# Designing a minibinder against TrmB

The target is the sugar-specific transcriptional regulator TrmB from Halobacteria, possibly a single domain of it.

Target sequence: MLAGTPTVVEIVDTLLDLPARRESDESELAELAGVSRRSAQSHTETLVRAGVLTEVPGTTPQRYRVDEDSEVVEHLWELDAAVARSGPTRD

Starting binder: SDAFEDLLEFIYHRIEEAVEKMVEAAEDDDDDDDYDEFYEKIKEIAEYAKKLVEALGGTFDEDSFLYYVAKRIKEKLKKK

The predicted pose of the binder on its target:
């Protein structure tokens, strides 16, 4: 945990690459991010409280979607785009 | 468990990626202006990082952040 890339970074990086309307349960998120299911479960709860994820009602197992209306998500996308612009321009 | 700390870790890791990209791009360029260009890009990133931290209810010391990143860029360039 103290060495290498933190699991929360892997999860957020994965979420920022998903289509905005993609619905995923915790197992799918863990697989996509390359983290353990328990790590995905723990961080999913935190990210819902932070306004990054929202729960999709009426789903079993519970599915989540990136909260497109969240100010936090908007700033995350803007930060990610600014970092991408820091590299060489293609085309 | 703490969303603020989790997202702050994300911010710093994203910054390290940006520094690596800037250093890599500088290898192919003879122009000393790259340093000023890097600072402008880092300022933009800092503005978004500040907005994110404030949205979570925290405070973001932009000047300390910019100083840290400038130091990291200089270190990376010297290792080449």
């Amino acid at each position: 945990m103290l060495a290498g890339t933190p699991t929360v970074v892997e999860i957020v990086d994965t979420l920022l690459d998903l289509p905005a309307r993609r619905e995923s349960d915790e197992s799918e998120l863990a697989e996509l991010a390359g983290v353990s299911r328990r790590s995905a479960q723990s961080h999913t709860e935190t990210l819902v409280r932070a306004g990054v994820l929202t729960e999709v009602p009426g789903t079993t197992p519970q599915r989540y979607r990136v909260d497109e209306d969240s100010e936090v998500v908007e700033h995350l996308w803007e930060l990610d785009a600014a970092v991408a612009r820091s590299g060489p321009t293609r085309d | 468990s703490d969303a603020f700390e989790d997202l702050l870790e994300f911010i710093y890791h994203r910054i390290e990626e940006a520094v690596e990209k800037m250093v890599e791009a500088a290898e192919d360029d003879d122009d000393d202006d790259d340093y000023d260009e890097f600072y402008e890009k880092i300022k933009e990133i800092a503005e978004y990082a500040k907005k994110l931290v404030e949205a979570l209810g925290g405070t973001f010391d932009e000047d300390s952040f910019l100083y840290y990143v400038a130091k990291r860029i200089k270190e990376k360039l010297k290792k080449k």

All structures and outcomes here come from computation, so they are predictions rather than measurements.

## 1. Binder positions 7, 14 and 45

The first round changes L to D at position 7, R to Q at 14 and I to V at 45. L7 touches target L76, R14 forms salt bridges with target D13 and D80, and I45 contacts target L79, A82 and V83.

The predicted result is a major setback, and the starting design stays. No reliable binding pose emerges. Burying a carboxylate and removing a paired positive charge could both be costly.

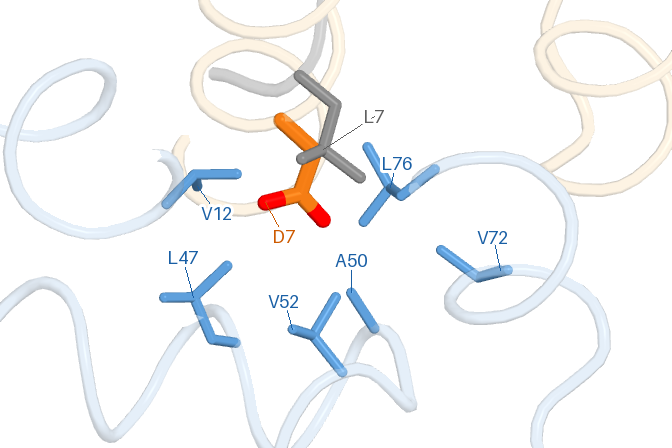
L to D at position 7, overlaid on the earlier pose near target A50, V52 and L76, with the old side chain gray, the new one orange and target residues blue. Throughout, dashed lines are the polar contacts of just the one model drawn; some don't hold up in repeat predictions, and the text doesn't count them.

## 2. Binder positions 49 and 56

A changes to M at position 49, and L to M at 56. A49 grazes target L79, while L56 rests on target V72.

With these swaps, predicted binding matches the starting design, which is retained. M49 settles against target L79 while M56 loosens from target V72, so gain and loss may cancel.

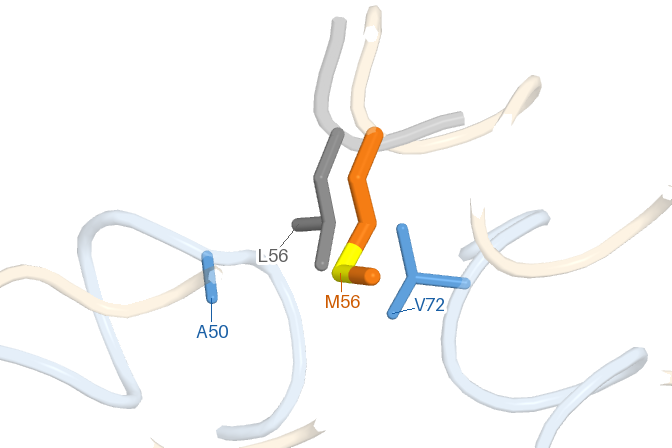
L to M at position 56, near target A50 and V72.

## 3. Binder position 21

K changes to N at position 21, where the first helix touches target G87.

Per the model, this probably boosts affinity, and it is carried forward. N21 hydrogen-bonds to target S86 and the backbone of target V83. A short amide seems well suited to the polar groups exposed where the target's helix ends.

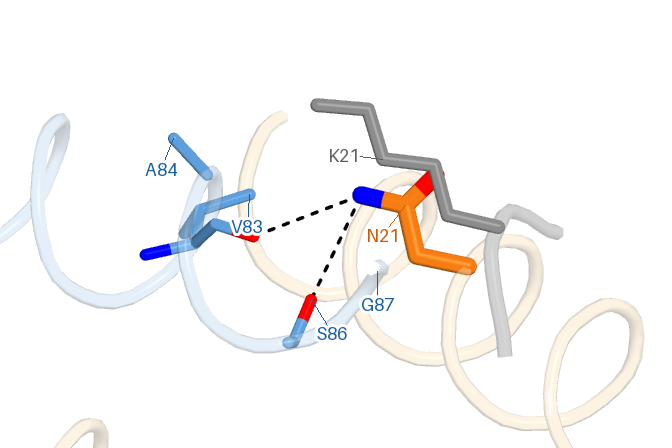
K to N at position 21, near target V83, S86 and G87.

## 4. Binder positions 3, 14 and 48

A changes to P at position 3, R to K at 14 and Y to H at 48. A3 touches target T46 and A50, R14 pairs with target D13 and D80, and Y48 lies on target E78, L79 and A82.

The prediction is an improvement, and all three are kept. P3 adds contact with target R49, K14 preserves both salt bridges, and H48 gives up target A82. Proline fits well at a helix start and may help, but its contribution is not isolated.

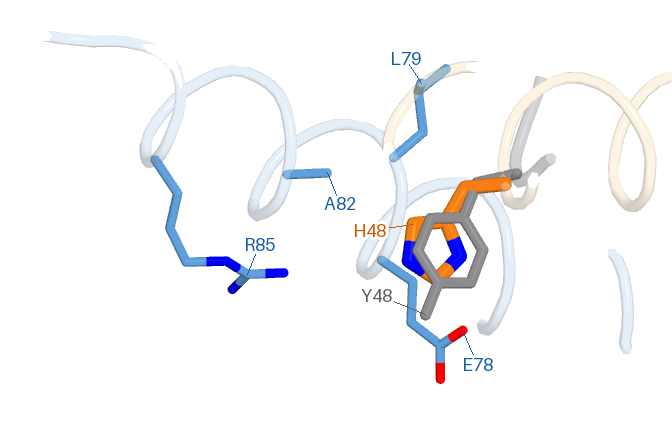
Y to H at position 48, near target E78, L79 and A82.

## 5. Binder positions 44 and 45

E changes to Q at position 44, and I to M at 45. E44 forms a salt bridge with target R85, and I45 touches target A82 and V83.

The variant is expected to bind like the best design so far and is set aside. Q44 loses the bridge, while M45 also reaches target L79. Either these effects offset each other or neither matters much.

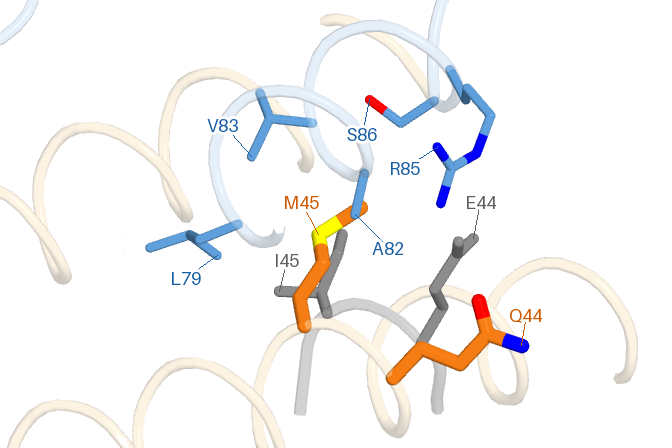
I to M at position 45 and E to Q at 44, near target L79, A82, V83 and R85.

## 6. Binder position 39

Y changes to E at position 39, a second-helix site with no persistent target contact.

Modelled affinity is essentially unaltered, and Y39 stays. E39 makes no lasting contact either, which probably explains the indifference.

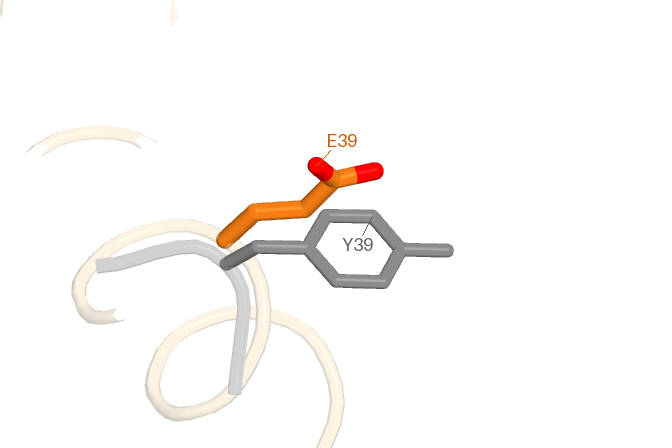
Y to E at position 39, with no target residue close enough to draw.

## 7. Binder positions 14 and 41

K changes to H at position 14, and K to Y at 41. K14 bridges target D13 and D80, while K41 touches target S86 and hydrogen-bonds to the backbone of target G87.

The pair is a large predicted setback and is discarded. H14 manages only a hydrogen bond to target D13, Y41 retains only its contact with target S86, and binder N21 loses its bond to that serine. Histidine is short and mostly uncharged, so the lost salt bridges are a plausible cause, though Y41 may contribute.

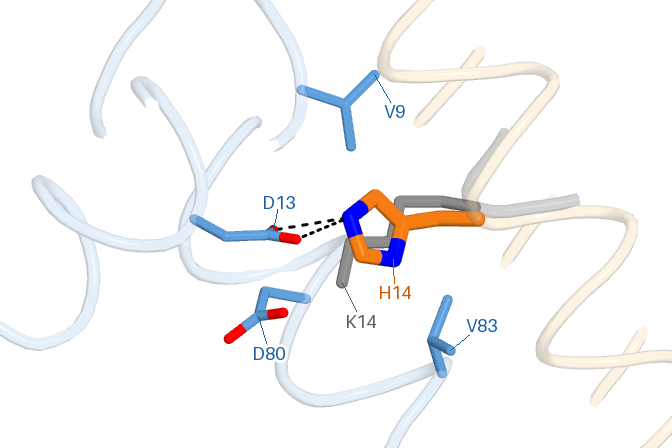
K to H at position 14, near target D13 and D80.

## 8. Binder positions 6, 19 and 47

D changes to A at position 6, V to I at 19 and E to Y at 47. D6 touches target V8 and T46 and hydrogen-bonds to target H43. The other two make no consistent contact.

These swaps give a stronger predicted binder and are adopted. A6 only brushes the target, and I19 and Y47 stay clear. Binder L7 shifts from target L76 to A50, and binder H48 gains a hydrogen bond to target H75. The benefit may come from this resettling, or from the greater helix preference of alanine.

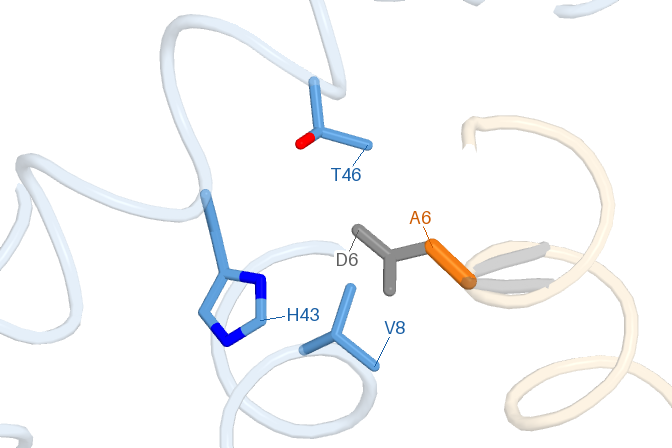
D to A at position 6, near target V8, H43 and T46.

## 9. Binder positions 28 and 52

D changes to G at position 28, and L to I at 52. D28 lies away from the interface, while L52 touches target V72, H75, L76 and L79.

Computed affinity rises, and both changes are kept. G28 makes no contact, and I52 holds only target H75 and L76. Binder S1, F10 and I11 gain contacts with target T46, D13 and L79, respectively, which suggests a better overall fit.

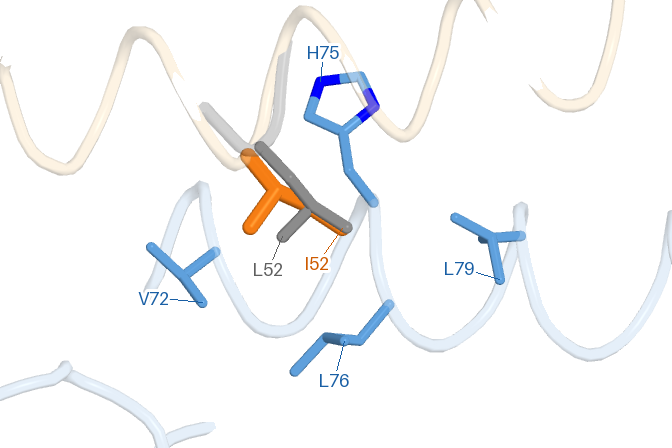
L to I at position 52, near target V72, H75, L76 and L79.

## 10. Binder positions 2, 11 and 21

D changes to N at position 2, I to F at 11 and N to E at 21. D2 grazes target T46, I11 touches target L79, and N21 hydrogen-bonds to target V83 and S86.

The forecast is a setback, so the changes are dropped. N2 and F11 keep similar contacts, but E21 loses both bonds and rests on target G87. Glutamate cannot donate hydrogen bonds as asparagine does, a likely cost. Binder L7 also leaves target A50 and V52.

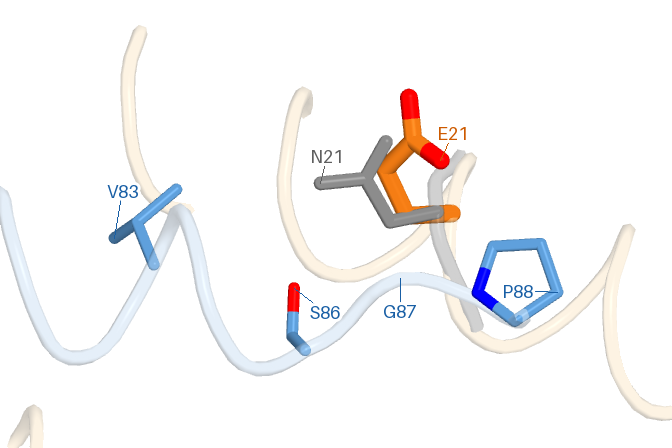
N to E at position 21, near target V83, S86 and G87.

## 11. Binder position 1

S changes to M at position 1, whose backbone hydrogen-bonds to target T46 and R49.

This swap yields a weaker predicted binder, and S1 stays. M1 touches target V8 but loses the bond to target R49, and binder K41 loses its bond to target G87. The larger side chain may displace the terminus, although the contacts give no firm explanation.

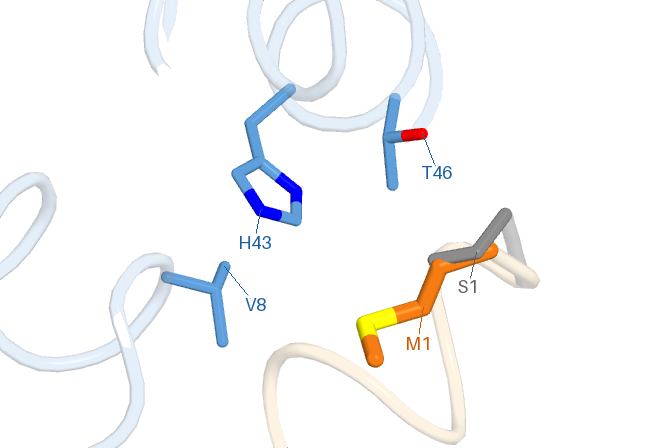
S to M at position 1, near target V8, H43 and T46.

## 12. Binder positions 3, 22 and 51

P changes to A at position 3, M to L at 22 and K to E at 51. P3 touches target T46, R49 and A50, M22 touches target S86, and K51 touches target H75.

Per the model, these probably lower affinity, and none is kept. A3 retains only target A50, L22 stays on target S86, and E51 sits near the like-charged target E71. Reduced packing and repulsion may outweigh a new salt bridge between binder D2 and target R49.

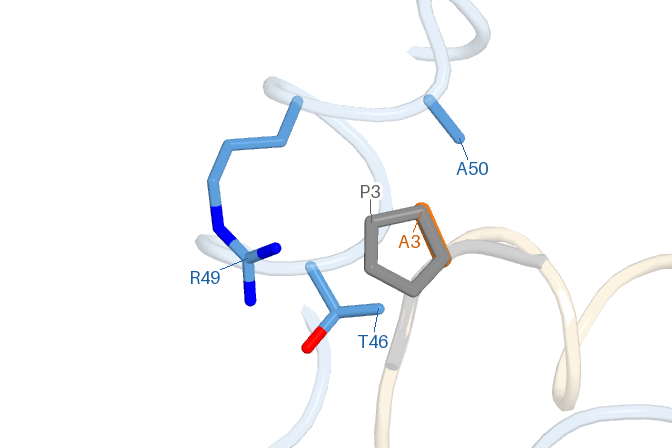
P to A at position 3, near target T46, R49 and A50.

## 13. Binder position 25

A changes to E at position 25, which touches target G87 and P88.

The change is predicted to be neutral and is not adopted. E25 still touches target P88, and this loop edge seems to tolerate charge. The bond from binder K41 to target G87 disappears without evident cost.

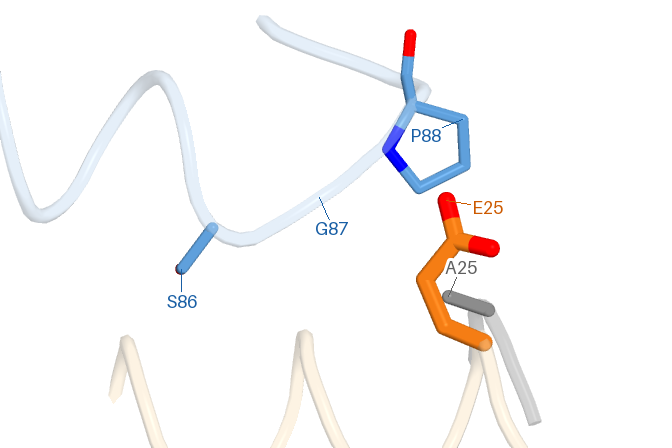
A to E at position 25, near target G87 and P88.

## 14. Binder position 2

D changes to E at position 2, which lightly contacts target T46.

With this swap, expected binding stays level with the best design so far, so D2 remains. The longer E2 forms a salt bridge with target R49, but binder S1 loses both backbone hydrogen bonds, perhaps an even trade.

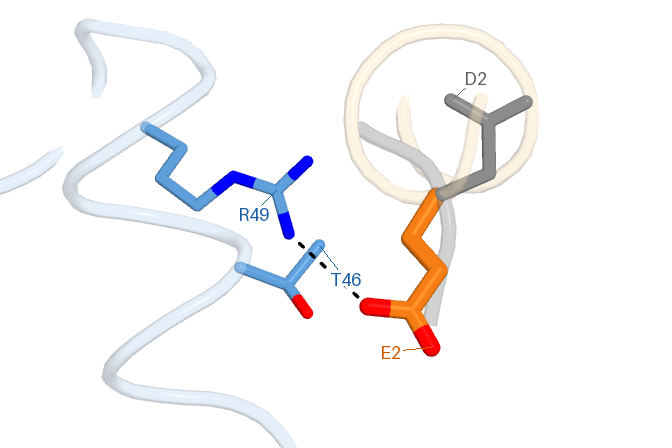
D to E at position 2, near target T46 and R49.

## 15. Binder position 55

A changes to L at position 55, which skims target E71 and V72.

Modelled affinity hardly moves, and A55 stays. L55 presses against both residues, but binder L56 loses target A50, so the added bulk may merely redistribute packing.

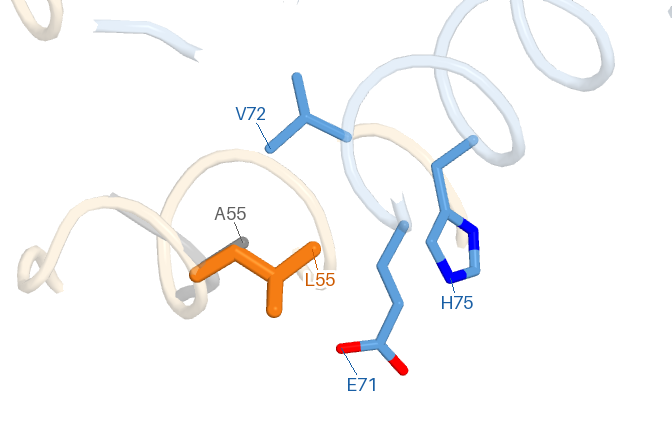
A to L at position 55, near target E71, V72 and H75.

## 16. Binder positions 3, 11 and 37

P changes to L at position 3, I to R at 11 and E to R at 37. P3 sits on target T46, R49 and A50, I11 touches target L79, and E37 grazes target T89.

The predicted outcome is a severe setback, and the set is discarded. L3 loses target R49, R11 scarcely reaches target L79, and R37 has no stable contact. Binder S1 also loses its hydrogen bonds. A charge beside the hydrophobic patch and a disturbed helix start are both plausible causes.

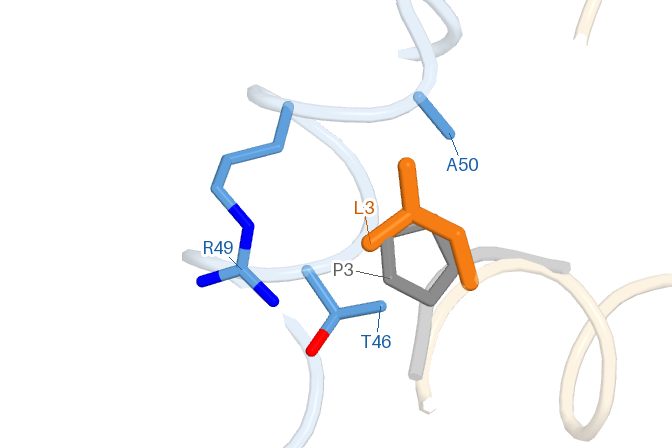
P to L at position 3, near target T46, R49 and A50.

## 17. Binder position 17

E changes to Q at position 17, which rests against target V83.

The variant is predicted to bind like the best design so far, and E17 stays. Q17 touches target V83 more lightly, suggesting that neither this packing nor the charge contributes much.

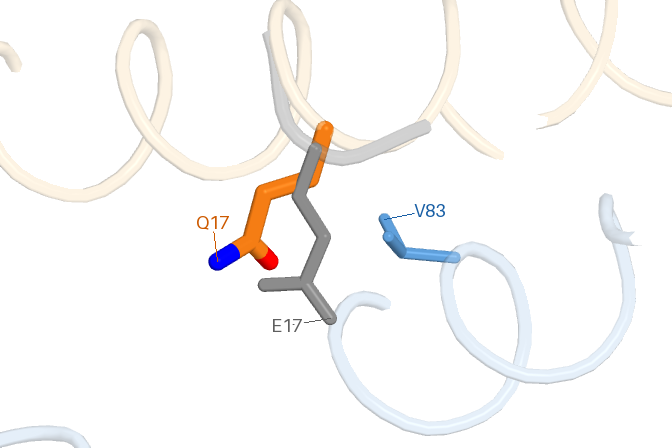
E to Q at position 17, near target V83.

## 18. Binder positions 37 and 44

E changes to Q at position 37, and E to Y at 44. E37 brushes target T89, while E44 touches target A82 and pairs with target R85.

Computed affinity is about the same, and neither change is kept. Q37 loses contact, and Y44 trades the salt bridge for a hydrogen bond to target E78. As in round 5, the bridge appears dispensable.

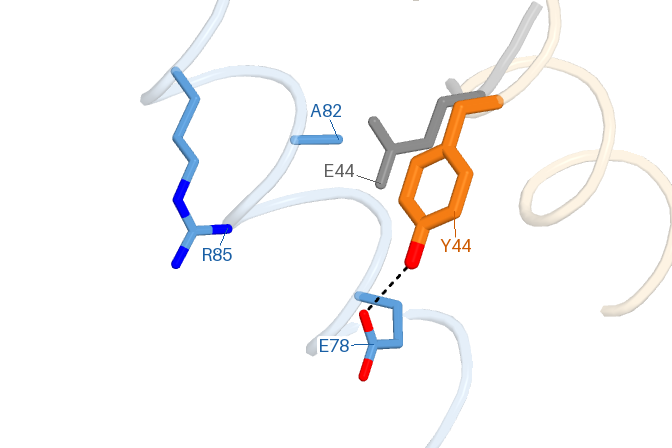
E to Y at position 44, near target E78, A82 and R85.

## 19. Binder position 45

I changes to A at position 45, which contacts target L79, A82 and V83.

The prediction is neutral, and I45 is retained. A45 only skims those residues, and binder N21 loses its bond to target V83, while binder F38 and K41 gain contacts with target S86 and R85, respectively. This rearrangement may compensate for the smaller side chain.

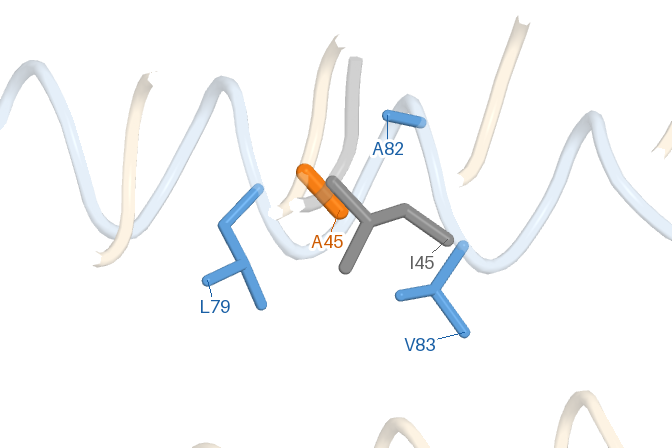
I to A at position 45, near target L79, A82 and V83.

## The final design

The best design is that of round 9, combining the changes from rounds 3, 4, 8 and 9. It is predicted to bind far better than the starting design, with a confidently modelled interface.

Final binder: SDPFEALLEFIYHKIEEAIENMVEAAEGDDDDDDYDEFYEKIKEIAYHAKKIVEALGGTFDEDSFLYYVAKRIKEKLKKK

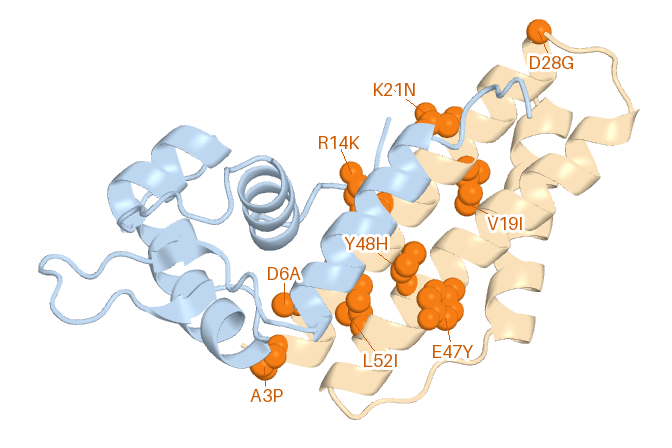
The final complex, with the target pale blue, the binder pale orange and side chains that differ from the start as orange spheres.

## What the predictions favor

The predictions favor a hydrophobic center, with binder L7 on target A50 and V52, F10 on target V9, V12, L16 and L76, I11 on target L79, and I52 on target H75 and L76. Beside it, they favor a long, positive side chain at binder position 14 to pair with target D13 and D80.

At one end, the favored binder residue is N21, whose amide bonds to target V83 and S86; it is the only improvement tested alone. At the other, S1 is preferred over methionine, and P3 fits against target T46, R49 and A50. Binder positions 2, 17, 25, 39, 44, 45 and 55 tolerate substitution, and extra contacts there bring no clear predicted gain.

The changes to avoid in the binder appear to be charges at 7 or 11, loss of the positive charge at 14, replacement of P3, and glutamate at 21 or 51. Each occurs only alongside other changes, so these cautions remain inferences.